Substitutions in a nanobody directed against a Sporosarcina DUF2187 protein

The target was a DUF2187 domain-containing protein from Sporosarcina.

Target sequence: MKELIRLAFPRKDRPISDFVASRYVDEVISFNRNQHEVSGTIHKILENSVIVKISEADAEQIGAASNMTVVAHKNYTVE

Starting nanobody, numbered sequentially along the chain: QVQLVESGGGLVQPGRSLRLSCAASGYTISLFRRAWYRQAPGKQRELVASIRGSGKTDYADSVKGRFTISRDNGKNTVYLQMNSLKPEDTAVYYCNVNRSKYWGQGTQVTVSS

Predicted structure:
Amino acid sequence: MKELIRLAFPRKDRPISDFVASRYVDEVISFNRNQHEVSGTIHKILENSVIVKISEADAEQIGAASNMTVVAHKNYTVE
Amino acid sequence: QVQLVESGGGLVQPGRSLRLSCAASGYTISLFRRAWYRQAPGKQRELVASIRGSGKTDYADSVKGRFTISRDNGKNTVYLQMNSLKPEDTAVYYCNVNRSKYWGQGTQVTVSS
């Protein structure tokens, strides 16, 4: 069963693939942007990134045009 | 399957120190928020300290300056160094990974004369 694929370690690309496969909409993640660590919720999962919903205050702080921003899978961690 | 094993709890006198450890198996925790919570009898479980995948830490006001959360990603382990312990620190301490998803069984810390 695919769910039993562990998040550890037999090859470098496998941990990233298993990590991404386990992500879900509304999951809380954090990322660093413009020297601020920001938390947000996953709005949509794409092949190479997530679209993340962040607060209006955080969007203003990081200079984002909206409360939706794109974060590559290698650039966030899970809350 | 994922297992979190806490150790390092005990009975100590006020002013002393303890170091809690939480070792994870079956799951690599480096990309996930790790936290220590505590629960005293008759009280709600409360956040004590957290460390994000980035290494950013956060602390409850009641423990700032006395407690330090740290990690060793190579050992898949998170620690809580507890200095200057007070009777109000008496509680069961729980390791938590991935917000509320994975919990240890808890380790008792008792601070009493």

All structures and effects on binding were computed, and none was tested experimentally.

Under Leu31His, in the nanobody's CDR1, predicted binding was better than for the starting sequence. Histidine kept leucine's packing against target Phe19 and its backbone hydrogen bond with Val78, and also reached Lys74. The pose shifted: nanobody Arg33 gained a salt bridge to target Glu79, and Arg52 and Gly53 engaged target Thr77, while Arg52 lost its salt bridge to target Glu37 and Arg99 left target Val28. The gain may have reflected this rearrangement as much as the new side chain. The variant became the parent sequence, the best design so far and the basis for comparison.

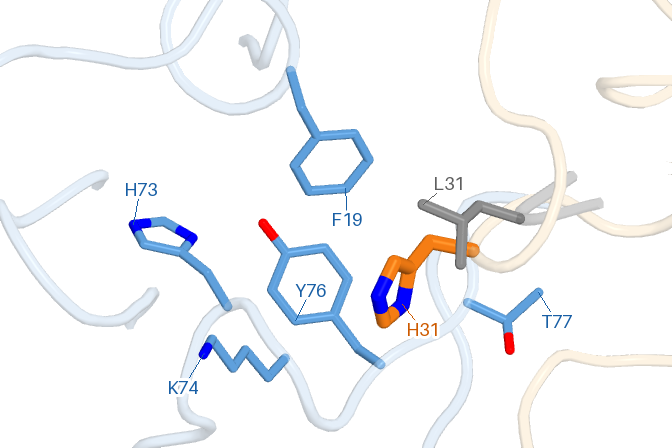
Leu31His near target Phe19, Lys74 and Thr77, with the old side chain in gray, the new one in orange and target residues in blue. In every panel, a dashed line is a polar contact in that particular model; the text counts only contacts that most of the models share.

According to the model, Phe32Tyr in CDR1 likely had little effect on binding. Both rings lay against target Phe19 and Val78, and the tyrosine hydroxyl added a hydrogen bond to Arg23. That bond may only have repaid the cost of removing water from the two polar groups. The parent sequence was retained.

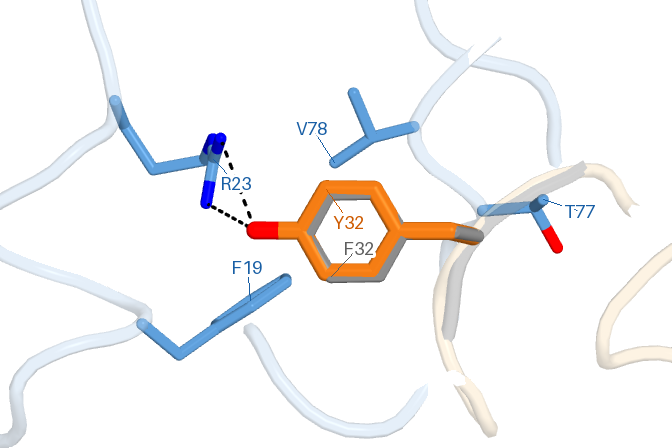
Phe32Tyr with target Phe19, Arg23 and Val78.

After Phe32Ile, predicted affinity was much lower, and the nanobody could no longer be placed reliably on the target. Isoleucine is hydrophobic but shorter and branched, so it probably could not cover target Phe19 and Val78 as a flat aromatic ring did. It was not adopted.

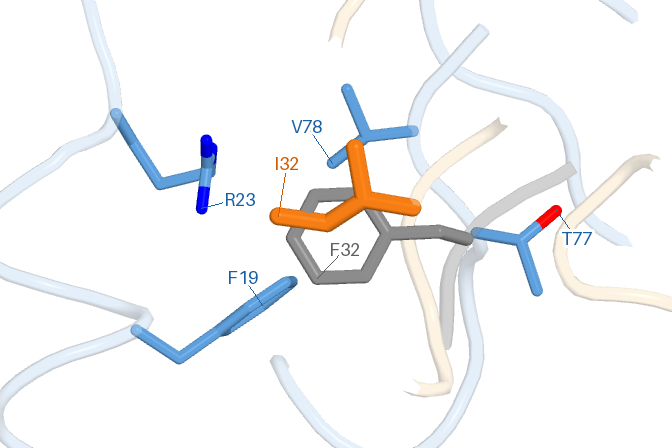
Phe32Ile with target Phe19 and Val78.

For Arg33Thr in CDR1 combined with Arg99Phe in CDR3, predicted binding moved sharply downward, and no dependable complex emerged. Both arginines had lain against target Glu79. Arg33 had also formed a salt bridge with it and a backbone hydrogen bond with target Val78, while Arg99 bonded to the Glu79 backbone. Removing two positive charges beside this acidic residue was a plausible cause, although the individual effects could not be separated. Both arginines were kept.

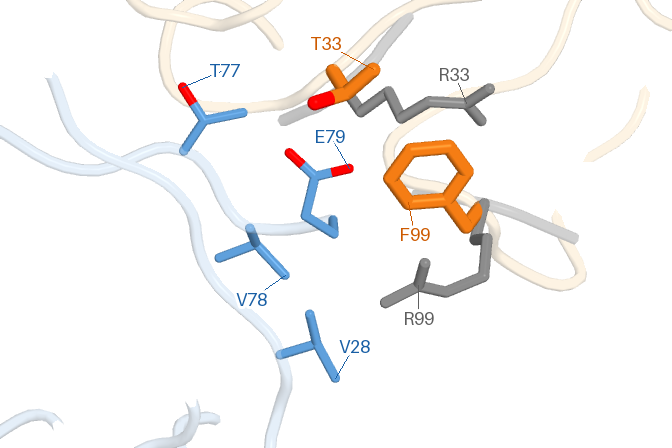
Arg33Thr and Arg99Phe laid onto the parent pose, near target Val78 and Glu79.

With Arg52Tyr in CDR2, the modeled complex seemed more loosely bound. Tyrosine preserved arginine's packing against target Glu37, Thr77 and Glu79 and added Ser30, but it could not form the salt bridge to Glu79. Nanobody Arg33 lost its bridge to that residue too. Charge pairing appeared to matter more here than broader contact, and the parent sequence stood.

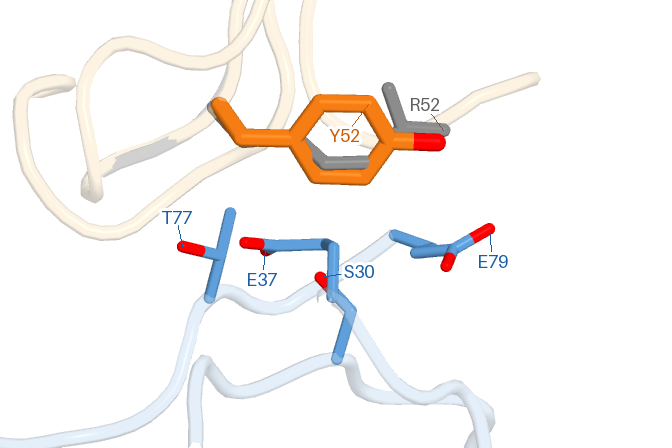
Arg52Tyr with target Ser30, Glu37, Thr77 and Glu79.

Under Phe32Tyr together with Gly53Leu in CDR2, binding was predicted to be better. Tyr32 again added a hydrogen bond to target Arg23. Leu53 kept glycine's backbone hydrogen bond to target Thr77 and supplied a side chain that rested against Asn75. Because Phe32Tyr alone had been about neutral, the added leucine packing was the likelier source of the gain. Both substitutions entered the parent sequence.

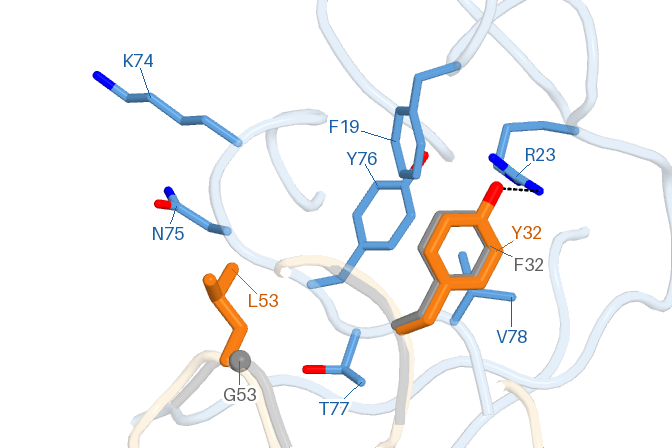
Phe32Tyr and Gly53Leu with target Phe19, Arg23, Asn75 and Thr77.

The model indicated that Tyr32Ser with Asn98Leu in CDR3 likely diminished binding greatly, leaving the binding mode uncertain. Serine removed the ring that had covered target Phe19 and Val78 and held a hydroxyl within reach of Arg23. Asn98 had only grazed target Val78 and Glu79. Loss of the ring fitted the earlier isoleucine result, but the leucine could also have contributed. Neither was carried forward.

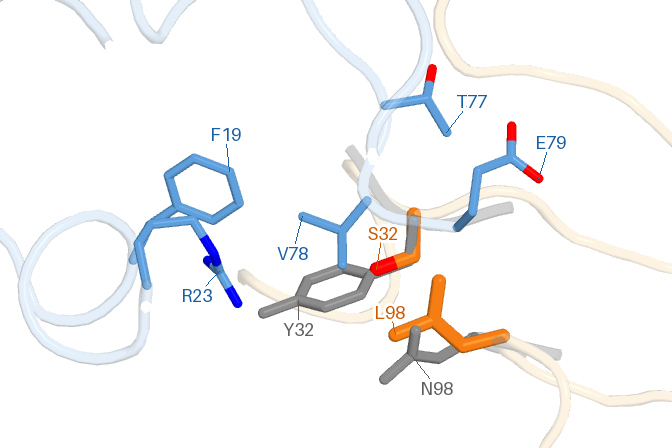
Tyr32Ser and Asn98Leu laid onto the parent pose, near target Phe19, Arg23, Val78 and Glu79.

After Asn98Phe alone, predicted affinity was far lower, with no trustworthy placement of the nanobody. The marginal contacts of asparagine with target Val78 and Glu79 did not explain so large an effect. A polar residue here may have supported the shape of CDR3 or suited the nearby target charge. Asparagine was retained.

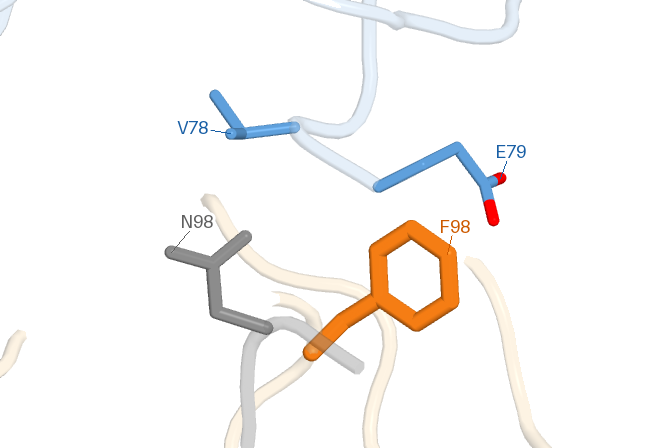
Asn98Phe laid onto the parent pose, beside target Val78 and Glu79.

For His31Arg combined with Tyr32Phe, the predicted direction of binding was downward. Arg31 kept the histidine's contacts with target Phe19, Lys74 and Val78, along with a hydrogen bond to the Tyr76 backbone present in this parent, and added one to the His73 backbone. Phe32 kept its packing but lost the bond to target Arg23. Since the two rings had earlier performed alike, arginine was the more likely liability, perhaps because it put a positive charge beside target Lys74. The parent sequence was unchanged.

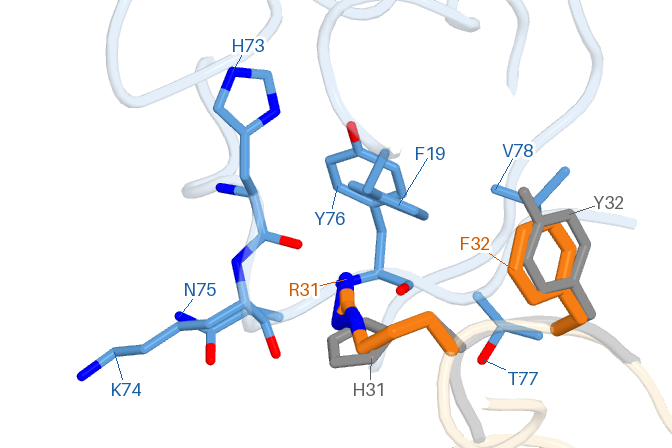
His31Arg and Tyr32Phe with target Phe19, His73, Lys74 and Tyr76.

With Arg99Tyr, the modeled complex seemed much more loosely bound, and its geometry was unreliable. In the parent, Arg99 engaged target Glu79 through packing, a backbone hydrogen bond and a salt bridge. A neutral ring could not replace the charge pairing, which probably helped to fix CDR3 on the target. The substitution was not kept.

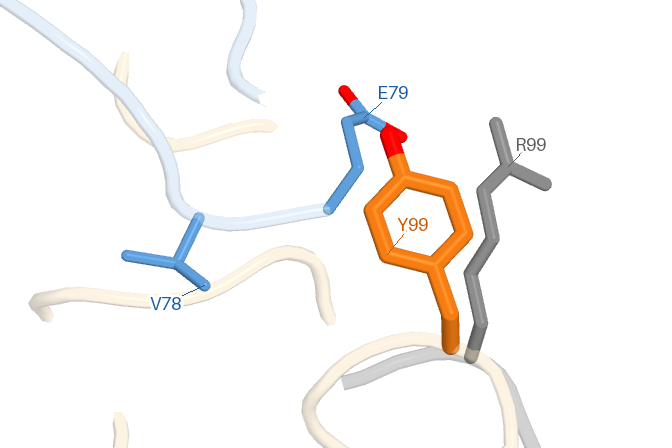
Arg99Tyr laid onto the parent pose, beside target Val78 and Glu79.

Under Leu53Ser, predicted binding was worse. Serine kept the backbone hydrogen bond to target Thr77 and made another with that residue, but gave up leucine's packing against Asn75. Nanobody Arg52 gained a hydrogen bond to target Ser30 and stopped packing against Glu79. The new polar bonds apparently did not make up for the lost packing, in line with the earlier gain when leucine replaced glycine. Leu53 remained.

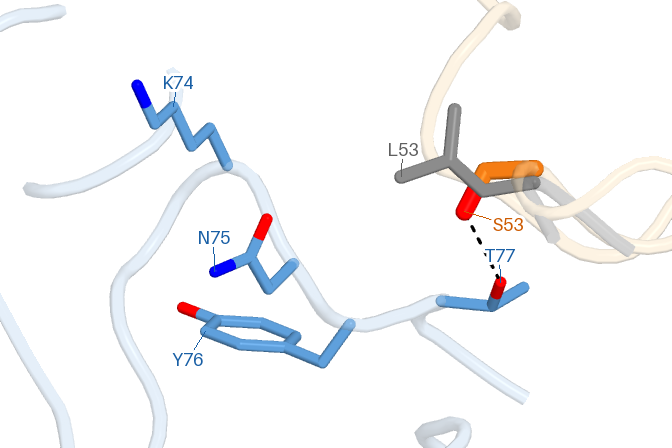
Leu53Ser with target Asn75 and Thr77.

According to the model, Thr28Ser with His31Asn, both in CDR1, likely enhanced binding. Position 28 had no persistent target contact with either side chain. Asn31 kept the interactions with target Phe19, Tyr76 and Val78, no longer packed against Lys74, and added a hydrogen bond to the His73 backbone. Nanobody Arg52 lost its packing against target Glu37. The small amide may have helped by bonding to the same backbone as arginine without bringing a positive charge, though its effect was not isolated from that of Ser28. This variant became the parent sequence.

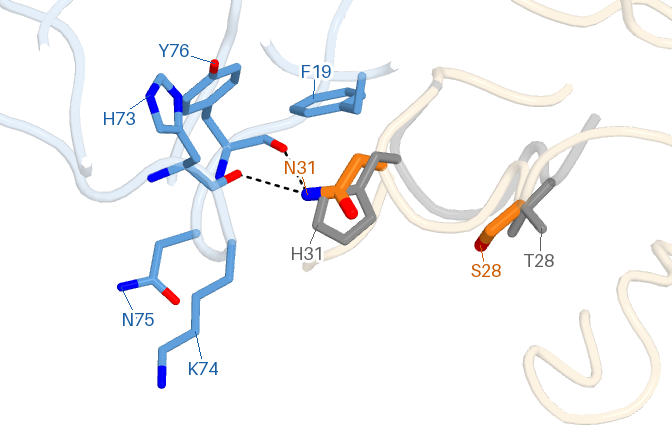
Thr28Ser and His31Asn with target Phe19, His73, Lys74 and Tyr76.

After Ser54Asn in CDR2 together with Asn98Arg, predicted affinity was lower. Asn54 preserved serine's hydrogen bond to target Glu37. Arg98 packed against target Val78 and Glu79, which asparagine had only brushed, and formed a salt bridge with Glu27, but it also approached the positively charged Arg23. Nanobody Arg52 lost its packing against target Glu79. Repulsion may have outweighed the new contacts, although a cost from Asn54 could not be excluded. Neither substitution was adopted.

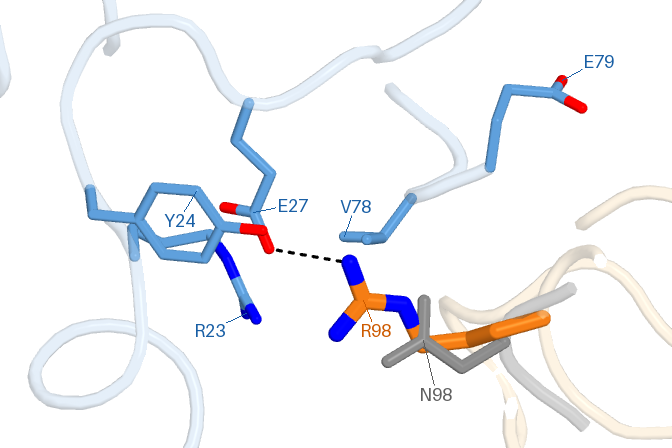
Asn98Arg with target Arg23, Glu27, Val78 and Glu79.

For Asn98Val, predicted binding moved steeply downward, and the model gave no credible docked arrangement. The slight contacts of Asn98 with target Val78 and Glu79 again offered little explanation. Valine is close to asparagine in size, and the much larger arginine had still allowed a defined complex, so lost polarity was a likelier cause than bulk. The parent sequence was kept.

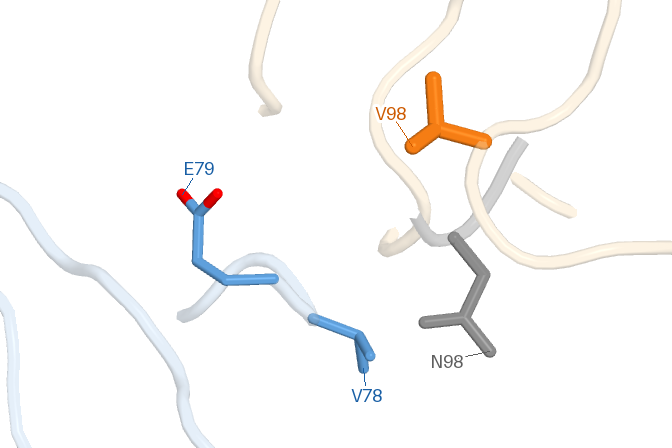
Asn98Val laid onto the parent pose, beside target Val78 and Glu79.

With Tyr27Leu in CDR1, the modeled complex seemed more tightly bound. Tyrosine had rested against target Asp18, whereas leucine made no lasting contact with the target. Elsewhere, nanobody Arg52 regained its packing against target Glu37, and Leu53 extended its contact to target Tyr76. The benefit was therefore probably indirect, perhaps a small adjustment of CDR1 that let CDR2 settle more closely. The substitution entered the parent sequence.

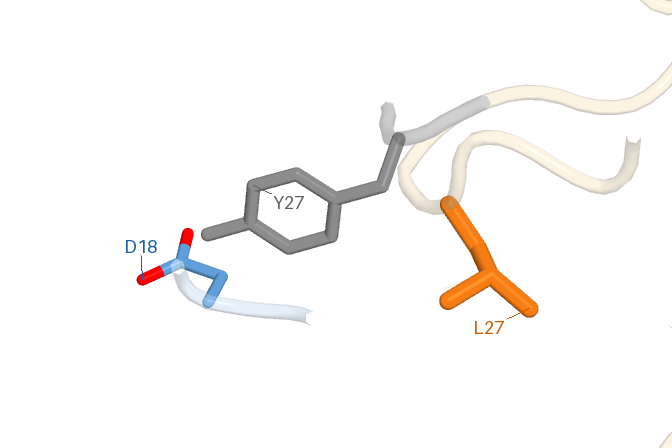
Tyr27Leu with target Asp18.

Under Tyr32Val combined with Arg99Tyr, predicted binding was far worse, and the complex was poorly defined. The variant removed both the ring that contacted target Phe19, Arg23 and Val78 and the charge that paired with Glu79. Arg99Tyr alone had already caused a large predicted loss, so the cost of valine could not be judged separately. Neither was carried forward.

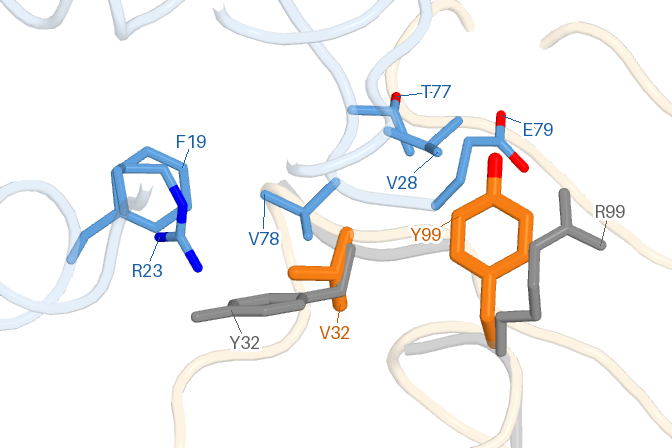
Tyr32Val and Arg99Tyr laid onto the parent pose, near target Phe19, Arg23, Val78 and Glu79.

The best design overall carried Tyr27Leu, Thr28Ser, Leu31Asn, Phe32Tyr and Gly53Leu. It was predicted to bind far better than the starting nanobody, and its interface was modeled with confidence.

Final nanobody: QVQLVESGGGLVQPGRSLRLSCAASGLSISNYRRAWYRQAPGKQRELVASIRLSGKTDYADSVKGRFTISRDNGKNTVYLQMNSLKPEDTAVYYCNVNRSKYWGQGTQVTVSS

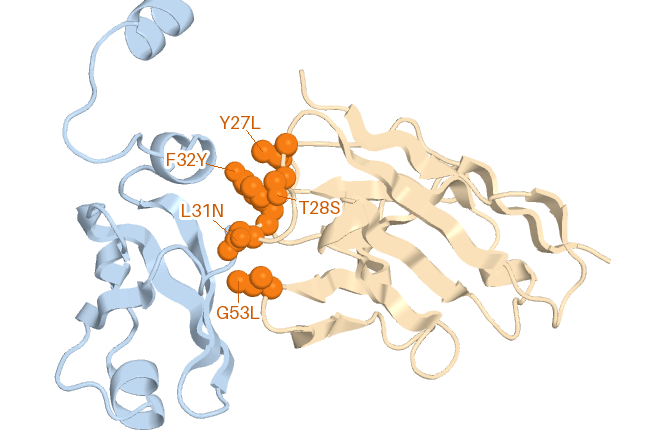
The final complex, with the target in pale blue, the nanobody in pale orange and the side chains that differ from the start as orange spheres.

Taken together, the predictions favored a binder that followed the target segment from His73 to Glu79 and covered the adjacent helical Phe19. Nanobody positions 31, 33, 53 and 99 held this segment through backbone hydrogen bonds, and arginines at 33, 52 and 99 paired with target Glu79. An aromatic ring, phenylalanine or tyrosine, was preferred at 32 against target Phe19 and Val78. The best design placed a small neutral amide at 31 to bond to the target backbone at His73 and Tyr76, and a leucine at 53 to pack against target Asn75 and Tyr76. Nanobody Ser54 and Lys56 contacted target Glu37, although their importance was not established. Asparagine was preferred at 98 despite its slight contact, and leucine at 27 over a tyrosine that touched the target.

The predictions argued against neutralizing the arginines around target Glu79, removing the ring at 32, shrinking 53 to a small polar residue or making 98 hydrophobic. Less firmly, they disfavored new positive charges near target Lys74 or Arg23. Extra hydrogen bonds or salt bridges did not in themselves improve predicted binding.